# Fitting a minibinder to a partly oily, partly charged helix

How can a binder cover an oily patch while accommodating the charges around it? This site on an Ecp2 effector protein domain-containing protein from Sordariales poses that problem. A target helix presents nonpolar P, L, A and W side chains among acidic and basic ones, and a 65-residue minibinder faces it with four strands. Every structure and outcome here comes from a computational prediction, with no binding measured.

Target sequence: MQLKLAQALLALPLLTGAAPAPIIESTNLPTNDTLIEARQFAGPPCNVNSRNRDLWVEYGKSRWRTVFSASGIDPGTYCQFWKDGTNIQCGWDAGVDGGWWRVDASFDRGPLGDALYWRQLERSRENWRKAYGCTTG

Starting binder: MEVLERANAKFIGEFKNTDYYSLDFEDGSYVVVALAGDDIYASVNGEEYNKSKITEAELEAILSR

Predicted structure:
Amino acid sequence: MQLKLAQALLALPLLTGAAPAPIIESTNLPTNDTLIEARQFAGPPCNVNSRNRDLWVEYGKSRWRTVFSASGIDPGTYCQFWKDGTNIQCGWDAGVDGGWWRVDASFDRGPLGDALYWRQLERSRENWRKAYGCTTG
Amino acid sequence: MEVLERANAKFIGEFKNTDYYSLDFEDGSYVVVALAGDDIYASVNGEEYNKSKITEAELEAILSR
Repeated sequence: MQLKLAQALLALPLLTGAAPAPIIESTNLPTNDTLIEARQFAGPPCNVNSRNRDLWVEYGKSRWRTVFSASGIDPGTYCQFWKDGTNIQCGWDAGVDGGWWRVDASFDRGPLGDALYWRQLERSRENWRKAYGCTTG
Repeated sequence: MEVLERANAKFIGEFKNTDYYSLDFEDGSYVVVALAGDDIYASVNGEEYNKSKITEAELEAILSR
């Protein structure tokens, strides 16, 4: 137990909170493994999460919303990992009470377009974690 | 499904009673699979060339690389 943990404890509300993001809610994301093994992480003190939130139809395509959060790094770094789909909009959305980080992207309608969204989501989560050495929470 | 298990396809999600899998190959190509009840759909490298459901034998052929 060292000053860096105390600074991280002090920094939890503020270092990442200097961004406009709601940062604290890593436990809001659906992960089965995080609850059991959190204290076994050996990586740097950062945690990243993303999950599907919404689906609607827009201009004849399926538009999928993914929400995301991070601690220890800027959540906006997630956006670089969204390459698939069209009309990708990624960033902080202040239009809802409290706001959230989200990425919206369009895919063809039907089971194959859906599968491509789910693949993009899974790959983006993996690439985010690997690029920064973070855990998922 | 045994075909997906033998190929080591990765479960990547579930939505509205449909299960989604993917299998990535070392050359950068990939297959995505949607299982909607008994209906099987698959795409190679994001191509929707099989918009109709396929058979299990067709899926095995697609996954065998």

At the start, binder I12, F15 and Y20 gather around target W118, while binder V32, A34 and Y41 cover target P111, L112, A115 and L116. Binder K10 and D24 supply salt bridges. Each trial mutates the template, meaning the best design so far, and is compared with it.

## Trial 1: V32->G + Y41->M

Q: Suppose V32->G + Y41->M is introduced into the binder. What happens to binding?

A: It probably weakens greatly. In the template, V32 on strand 3 meets target A115, L116 and R119, and Y41 on strand 4 covers target P111 and L112. Losing a branched side chain and a ring may hollow out this packing, but the variant cannot be placed reliably.

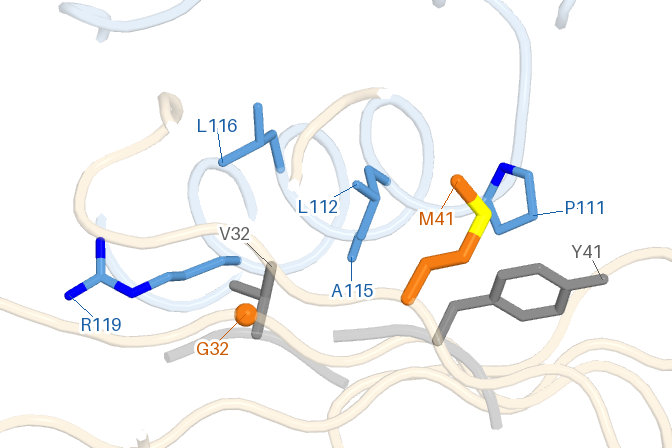
V32->G + Y41->M, with old side chains gray, new ones orange, and target P111, L112, A115, L116 and R119 blue. Each close-up shows one of several predicted models, with close polar atoms joined by dashes; some don't hold up in repeat predictions, and the text doesn't count them.

## Trial 2: K10->R + Y30->E + Y41->V

Q: What does K10->R + Y30->E + Y41->V do to the strength of the complex?

A: It is predicted to weaken it sharply. On strand 1, R10 keeps the charge that pairs K10 with target E122 and E126, but the rings against target R119, P111 and L112 disappear. With no dependable pose, lost packing is only a possible cause.

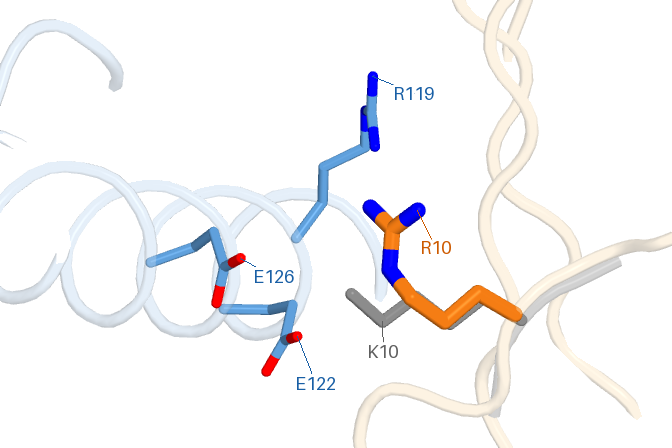
K10->R with target R119, E122 and E126.

## Trial 3: Y20->L + D24->S + A42->K

Q: Should Y20->L + D24->S + A42->K be considered a gain-of-binding variant?

A: No, a heavy loss is predicted. On strand 2, L20 cannot reproduce the hydrogen bond from Y20 to target D114, nor S24 the salt bridges from D24 to target R119 and R123. Binder A42 only grazes target L112. The new contacts are uncertain.

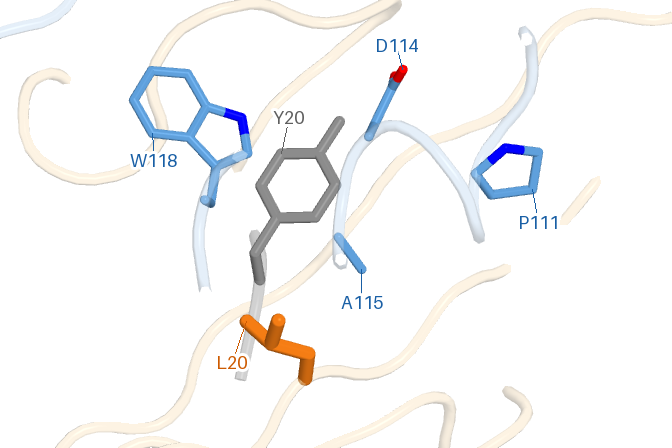
Y20->L with target P111, D114, A115 and W118.

## Trial 4: Y20->H + A42->V + S43->Y

Q: Is Y20->H + A42->V + S43->Y affinity-enhancing, affinity-reducing or neutral?

A: Affinity-reducing, by prediction. The ring against target D114, A115 and W118 shrinks, while two strand 4 residues near target L112 grow. Either change could disturb the fit, and no trustworthy pose distinguishes them.

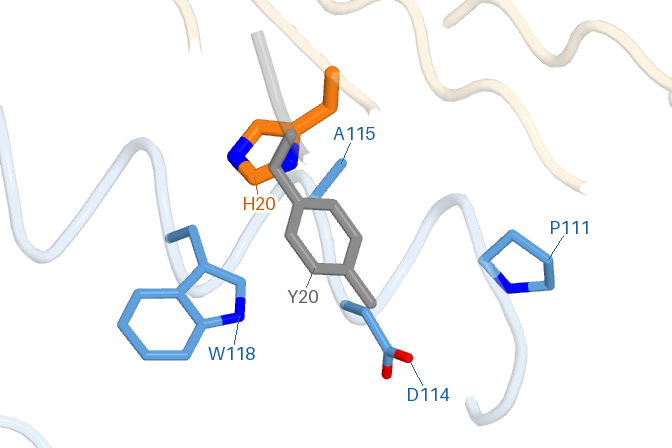
Y20->H beside target D114, A115 and W118.

## Trial 5: Y30->M + Y41->F

Q: Suppose the binder carries Y30->M + Y41->F. How does binding respond?

A: It likely falls steeply. A flexible chain replaces the strand 3 ring lying against target R119, and the ring over target P111 and L112 loses its hydroxyl. These mutations look mild, yet the binder's placement becomes uncertain.

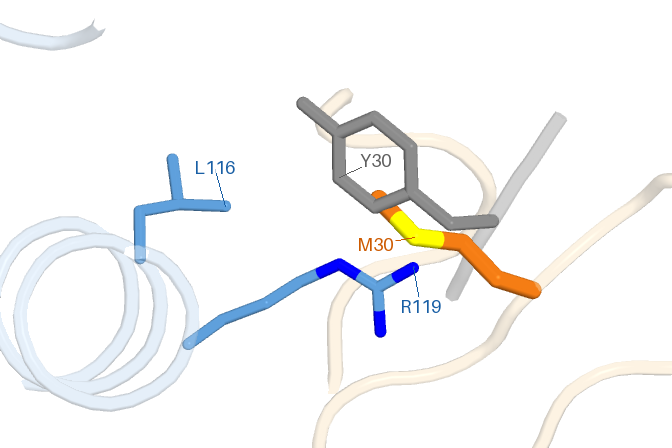
Y30->M with target L116 and R119.

## Trial 6: I12->V + Y30->A

Q: What does I12->V + Y30->A do to the complex?

A: It weakens it greatly in the prediction. Binder I12, on strand 1, rests against target W118, R119 and E122, and binder Y30 also meets that arginine. Trimming both may leave the helix poorly covered, though no reliable pose confirms this.

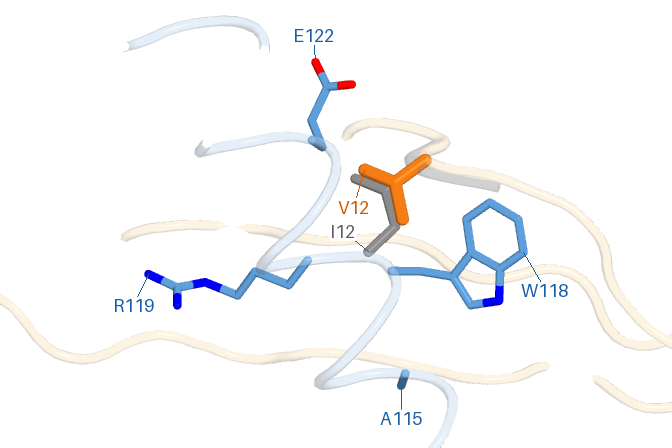
I12->V laid onto the template's pose, with target W118, R119 and E122.

## Trial 7: I12->E + Y20->F

Q: Does I12->E + Y20->F count as a gain-of-binding variant?

A: No, it is expected to lose binding. Binder E12 trades the isoleucine's packing for a salt bridge to target R123, and F20 keeps its packing but loses the hydrogen bond to target D114. Binder S22 gains a hydrogen bond to target R123, while binder K10 nears that like charge and stops packing against target E122. The new polar contacts apparently fail to repay the losses.

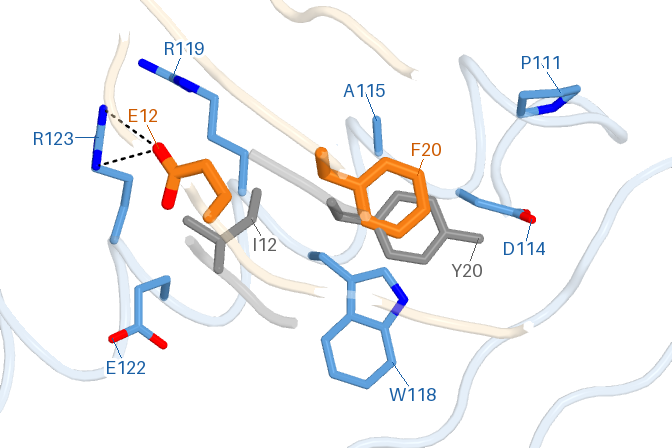
I12->E + Y20->F with target D114, W118, R119, E122 and R123.

## Trial 8: G13->A + V32->F

Q: How would you classify G13->A + V32->F: affinity-enhancing, affinity-reducing or neutral?

A: Strongly affinity-reducing, as modelled. Binder G13, on strand 1, just brushes target W118, whereas V32 already sits against the helix. A ring may be too bulky there, but the pose is unresolved and neither mutation is tested alone.

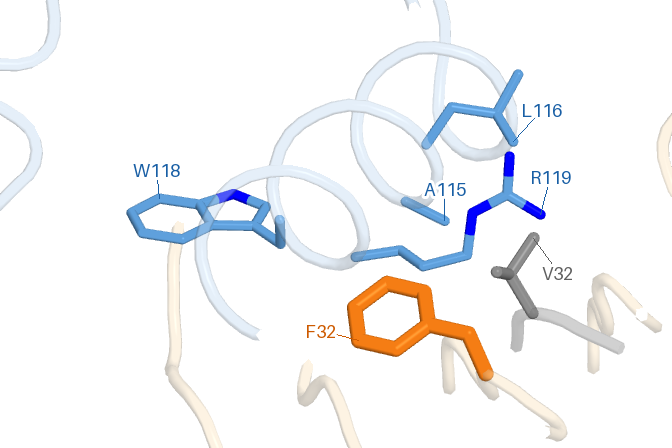
V32->F with target A115, L116, W118 and R119.

## Trial 9: K16->R + L23->K

Q: Suppose K16->R + L23->K is introduced. What happens to binding?

A: It likely improves, and this variant becomes the template. Neither original residue holds a steady contact with the target. R16, in a binder loop, now skims target L55, while K23 on strand 2 stays out of the interface. The contacts do not explain the gain.

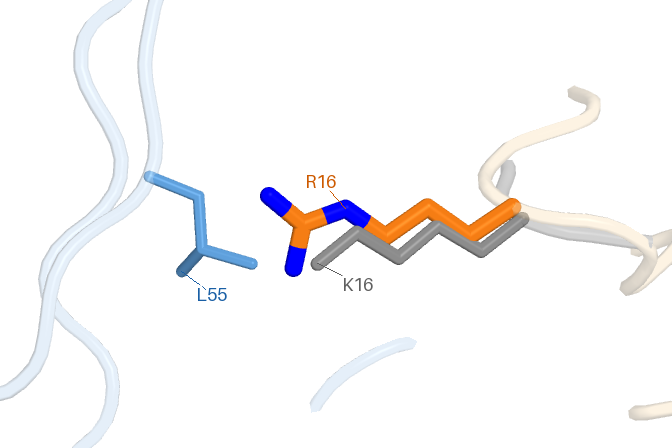
K16->R with target L55.

## Trial 10: I12->Y + Y30->D + Y41->V

Q: How does I12->Y + Y30->D + Y41->V affect the strength of the complex?

A: Predicted strength drops sharply. Binder position 12 gains bulk beside target W118, while positions 30 and 41 lose the rings covering target L116, R119, P111 and L112. Crowding and gaps are both plausible, with no settled pose to check.

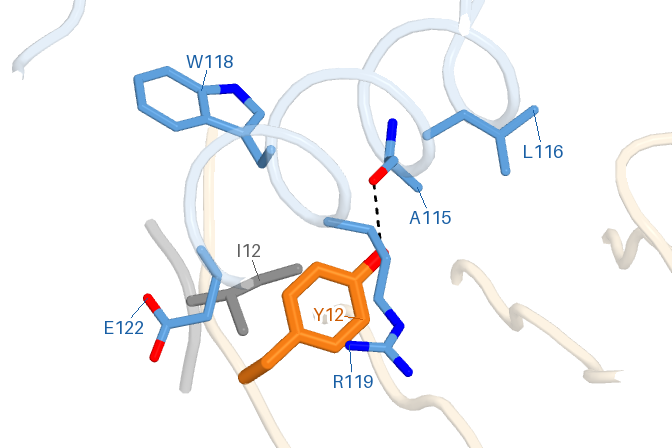
I12->Y with target W118, R119 and E122.

## Trial 11: R16->G + G46->Q

Q: Should R16->G + G46->Q be considered a gain-of-binding variant?

A: No, predicted binding is about the same, so the template stays. G16 gives up the faint contact with target L55, and Q46, in another binder loop, packs against target L116, which glycine hardly reaches. The effects may be small or may cancel.

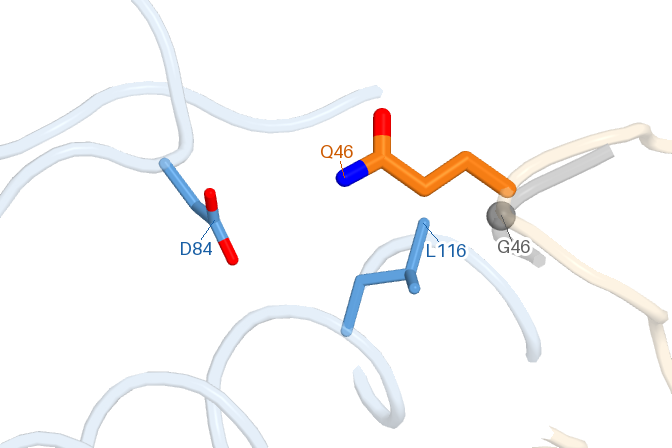
G46->Q with target D84 and L116.

## Trial 12: G13->A + Y30->F

Q: Is G13->A + Y30->F affinity-enhancing, affinity-reducing or neutral?

A: Strongly affinity-enhancing, by prediction, and both mutations enter the template. The methyl of A13 settles against target W118, and F30 retains the tyrosine's contacts with target L116 and R119. Binder Y20 loses its hydrogen bond to target D114.

Alanine may fill a gap and steady the strand, while phenylalanine may be easier to bury without a hydroxyl, but their shares cannot be separated. G13->A also appears in trial 8, which points to V32->F as the likelier problem there.

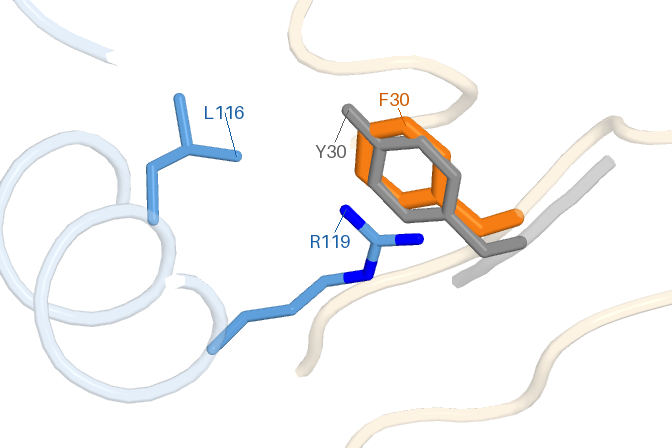
Y30->F with target L116 and R119.

## Trial 13: F11->L + S22->D + Y49->P

Q: Suppose the binder takes on F11->L + S22->D + Y49->P. How does binding respond?

A: It likely improves, and all three join the template. On strand 2, D22 keeps serine's packing against target R119 and adds a salt bridge to it. Loop residue P49 newly meets target D108, while binder E48 leaves target L112. Binder position 11 has no steady target contact before or after. Charge pairing and loop packing may both help.

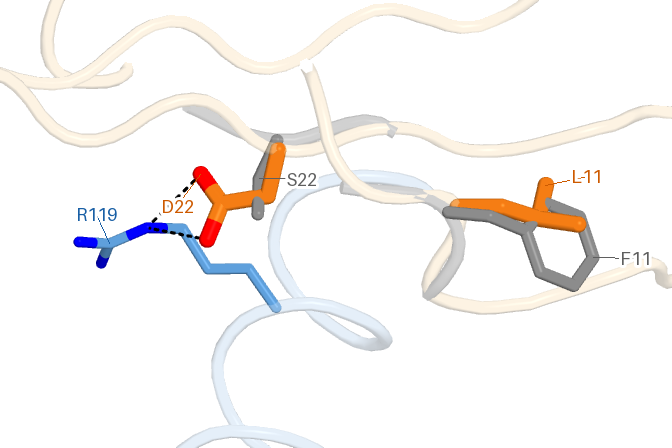
S22->D + F11->L with target R119.

## Trial 14: F15->S + D22->Y + V32->A

Q: What does F15->S + D22->Y + V32->A do to the strength of the complex?

A: It is expected to weaken it severely. On strand 1, S15 abandons the ring's contacts with target L55, W64 and W118. Y22 lies against target R119, E122 and R123 but forfeits the salt bridge, and A32 reaches only target A115. Binder S43 and P49 also lose contacts. The added ring seemingly cannot offset so much lost packing.

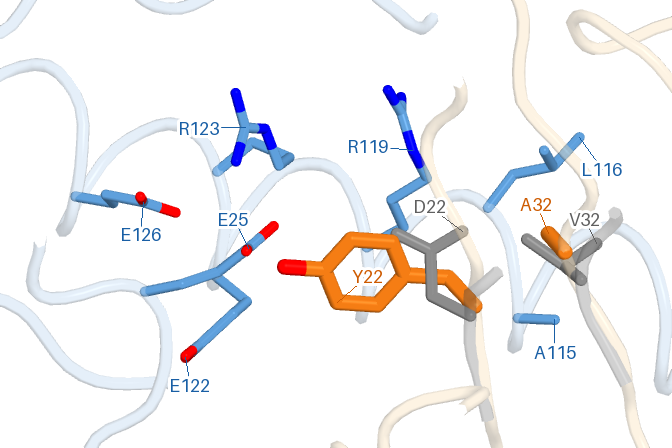
D22->Y + V32->A with target A115, L116, R119, E122 and R123.

## Trial 15: I12->V + F30->K + P49->N

Q: Is I12->V + F30->K + P49->N a gain-of-binding variant?

A: No, computed binding falls greatly. V12 loses target R119, N49 loses target D108, and K30 leaves target L116 while putting a positive charge beside target R119. Binder E48 also nears the like charge of target D108. Repulsion and thinner packing probably outweigh gains such as a salt bridge from binder D22 to target R123.

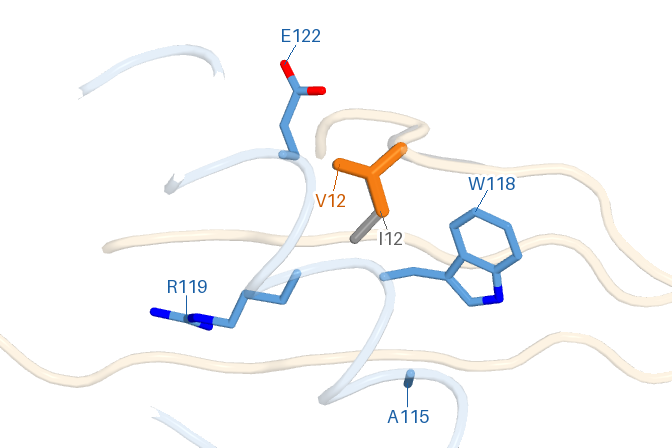
I12->V with target A115, W118, R119 and E122.

## Trial 16: F15->M + Y20->I + Y41->F

Q: Which describes F15->M + Y20->I + Y41->F: affinity-enhancing, affinity-reducing or neutral?

A: Strongly affinity-reducing, as modelled. M15 keeps target W64 and reaches D114, but loses L55 and W118. Binder I20 and F41 keep their partners. Elsewhere, binder S43 and P49 lose contacts as E48 and K51 gain them. Removing the rings around target W118 may be costly, though Y41->F could contribute, as in trial 5.

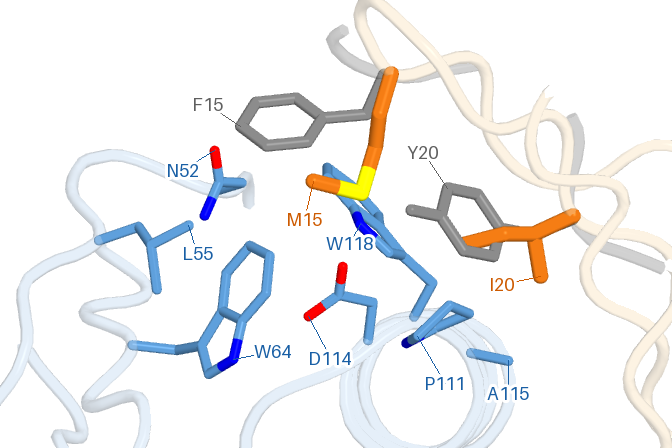
F15->M + Y20->I with target L55, W64, D114 and W118.

## Trial 17: F30->V + P49->A + N50->K

Q: Suppose F30->V + P49->A + N50->K is introduced. What happens to binding?

A: It probably weakens. V30 touches target R119 but no longer L116, and A49 loses target D108. Binder loop position 50 shifts its glancing contact from target D108 and R109 to L112. Binder I12, D22 and V32 also shed some packing, suggesting a looser fit.

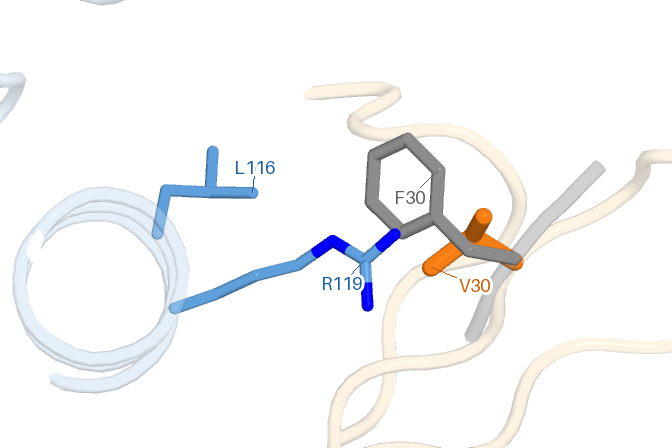
F30->V with target L116 and R119.

## Trial 18: A13->L + D22->Y + A42->F

Q: What does A13->L + D22->Y + A42->F do to the complex?

A: It is predicted to weaken it greatly. Larger side chains replace those beside target W118, R119 and L112, and binder position 22 loses the charge behind its salt bridge. Crowding is plausible, but the new arrangement is too uncertain to read.

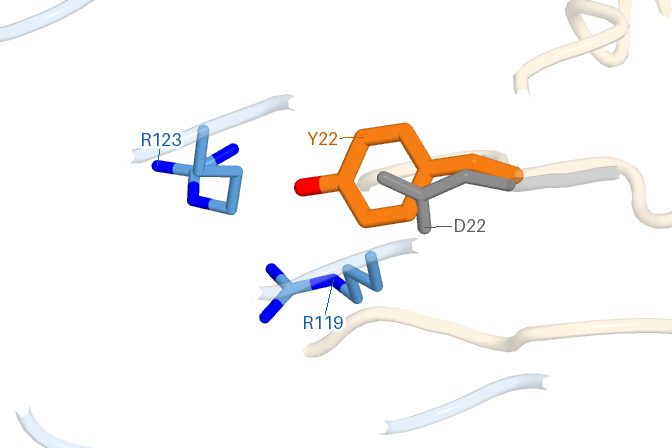
D22->Y laid onto the template's pose, with target R119 and R123.

## Trial 19: K10->E + F15->W

Q: Should K10->E + F15->W be considered a gain-of-binding variant?

A: No, a large loss is predicted. E10 reverses the charge that pairs with target E122, and W15 enlarges the ring nestled among target L55, W64 and W118. Repulsion or overfilling could be responsible, though no credible pose emerges.

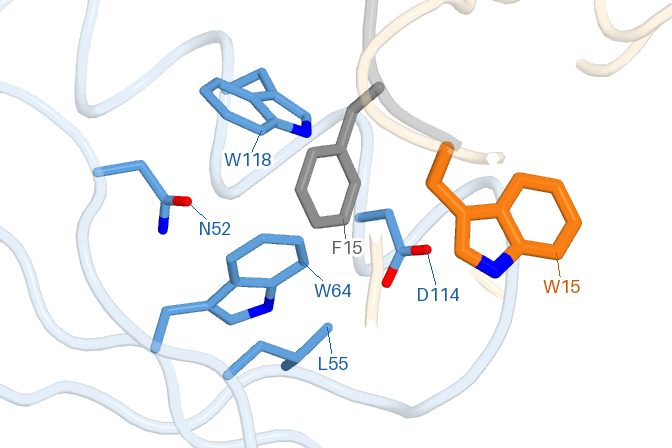
F15->W laid onto the template's pose, with target L55, W64 and W118.

## What this target asks of a binder

The best design is the template from trial 13, carrying F11->L + G13->A + K16->R + S22->D + L23->K + Y30->F + Y49->P. It is predicted to bind far better than the start, with a confidently modelled interface.

Final binder: MEVLERANAKLIAEFRNTDYYDKDFEDGSFVVVALAGDDIYASVNGEEPNKSKITEAELEAILSR

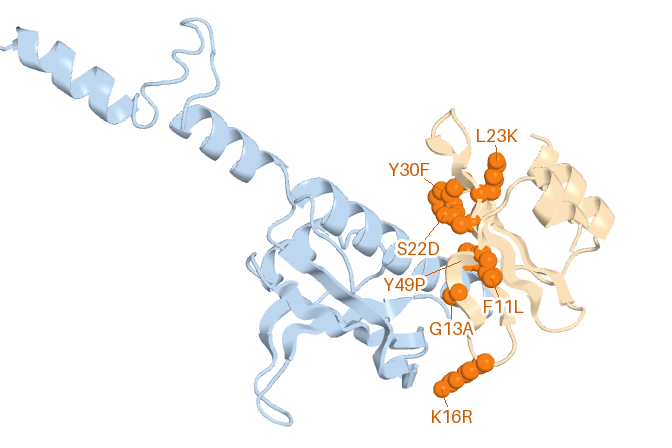
The final complex, with the target pale blue, the binder pale orange and the mutated side chains as orange spheres.

The predictions favor closely fitted nonpolar side chains at the centre. Around target W118, that means branched I12, small A13 and aromatic F15 and Y20 on the binder. Binder F30 and V32 cover target L116 and R119, while binder A34, Y41 and S43 cover the patch formed by target P111 and L112. Binder P49 extends the contact to target D108.

They also favor complementary charges, with binder D22 and D24 facing target R119, D24 also reaching target R123, and binder K10 facing target E122. Target R119 accepts both kinds of partner, since arginine offers a packing surface as well as a charge. The hydrogen bond from binder Y20 to target D114 appears dispensable.

The predictions disfavor variants that remove the rings at binder positions 15, 20, 30 or 41, resize I12, F15 or V32, or set like charges together. Because every trial combines mutations, these preferences are inferences about individual positions.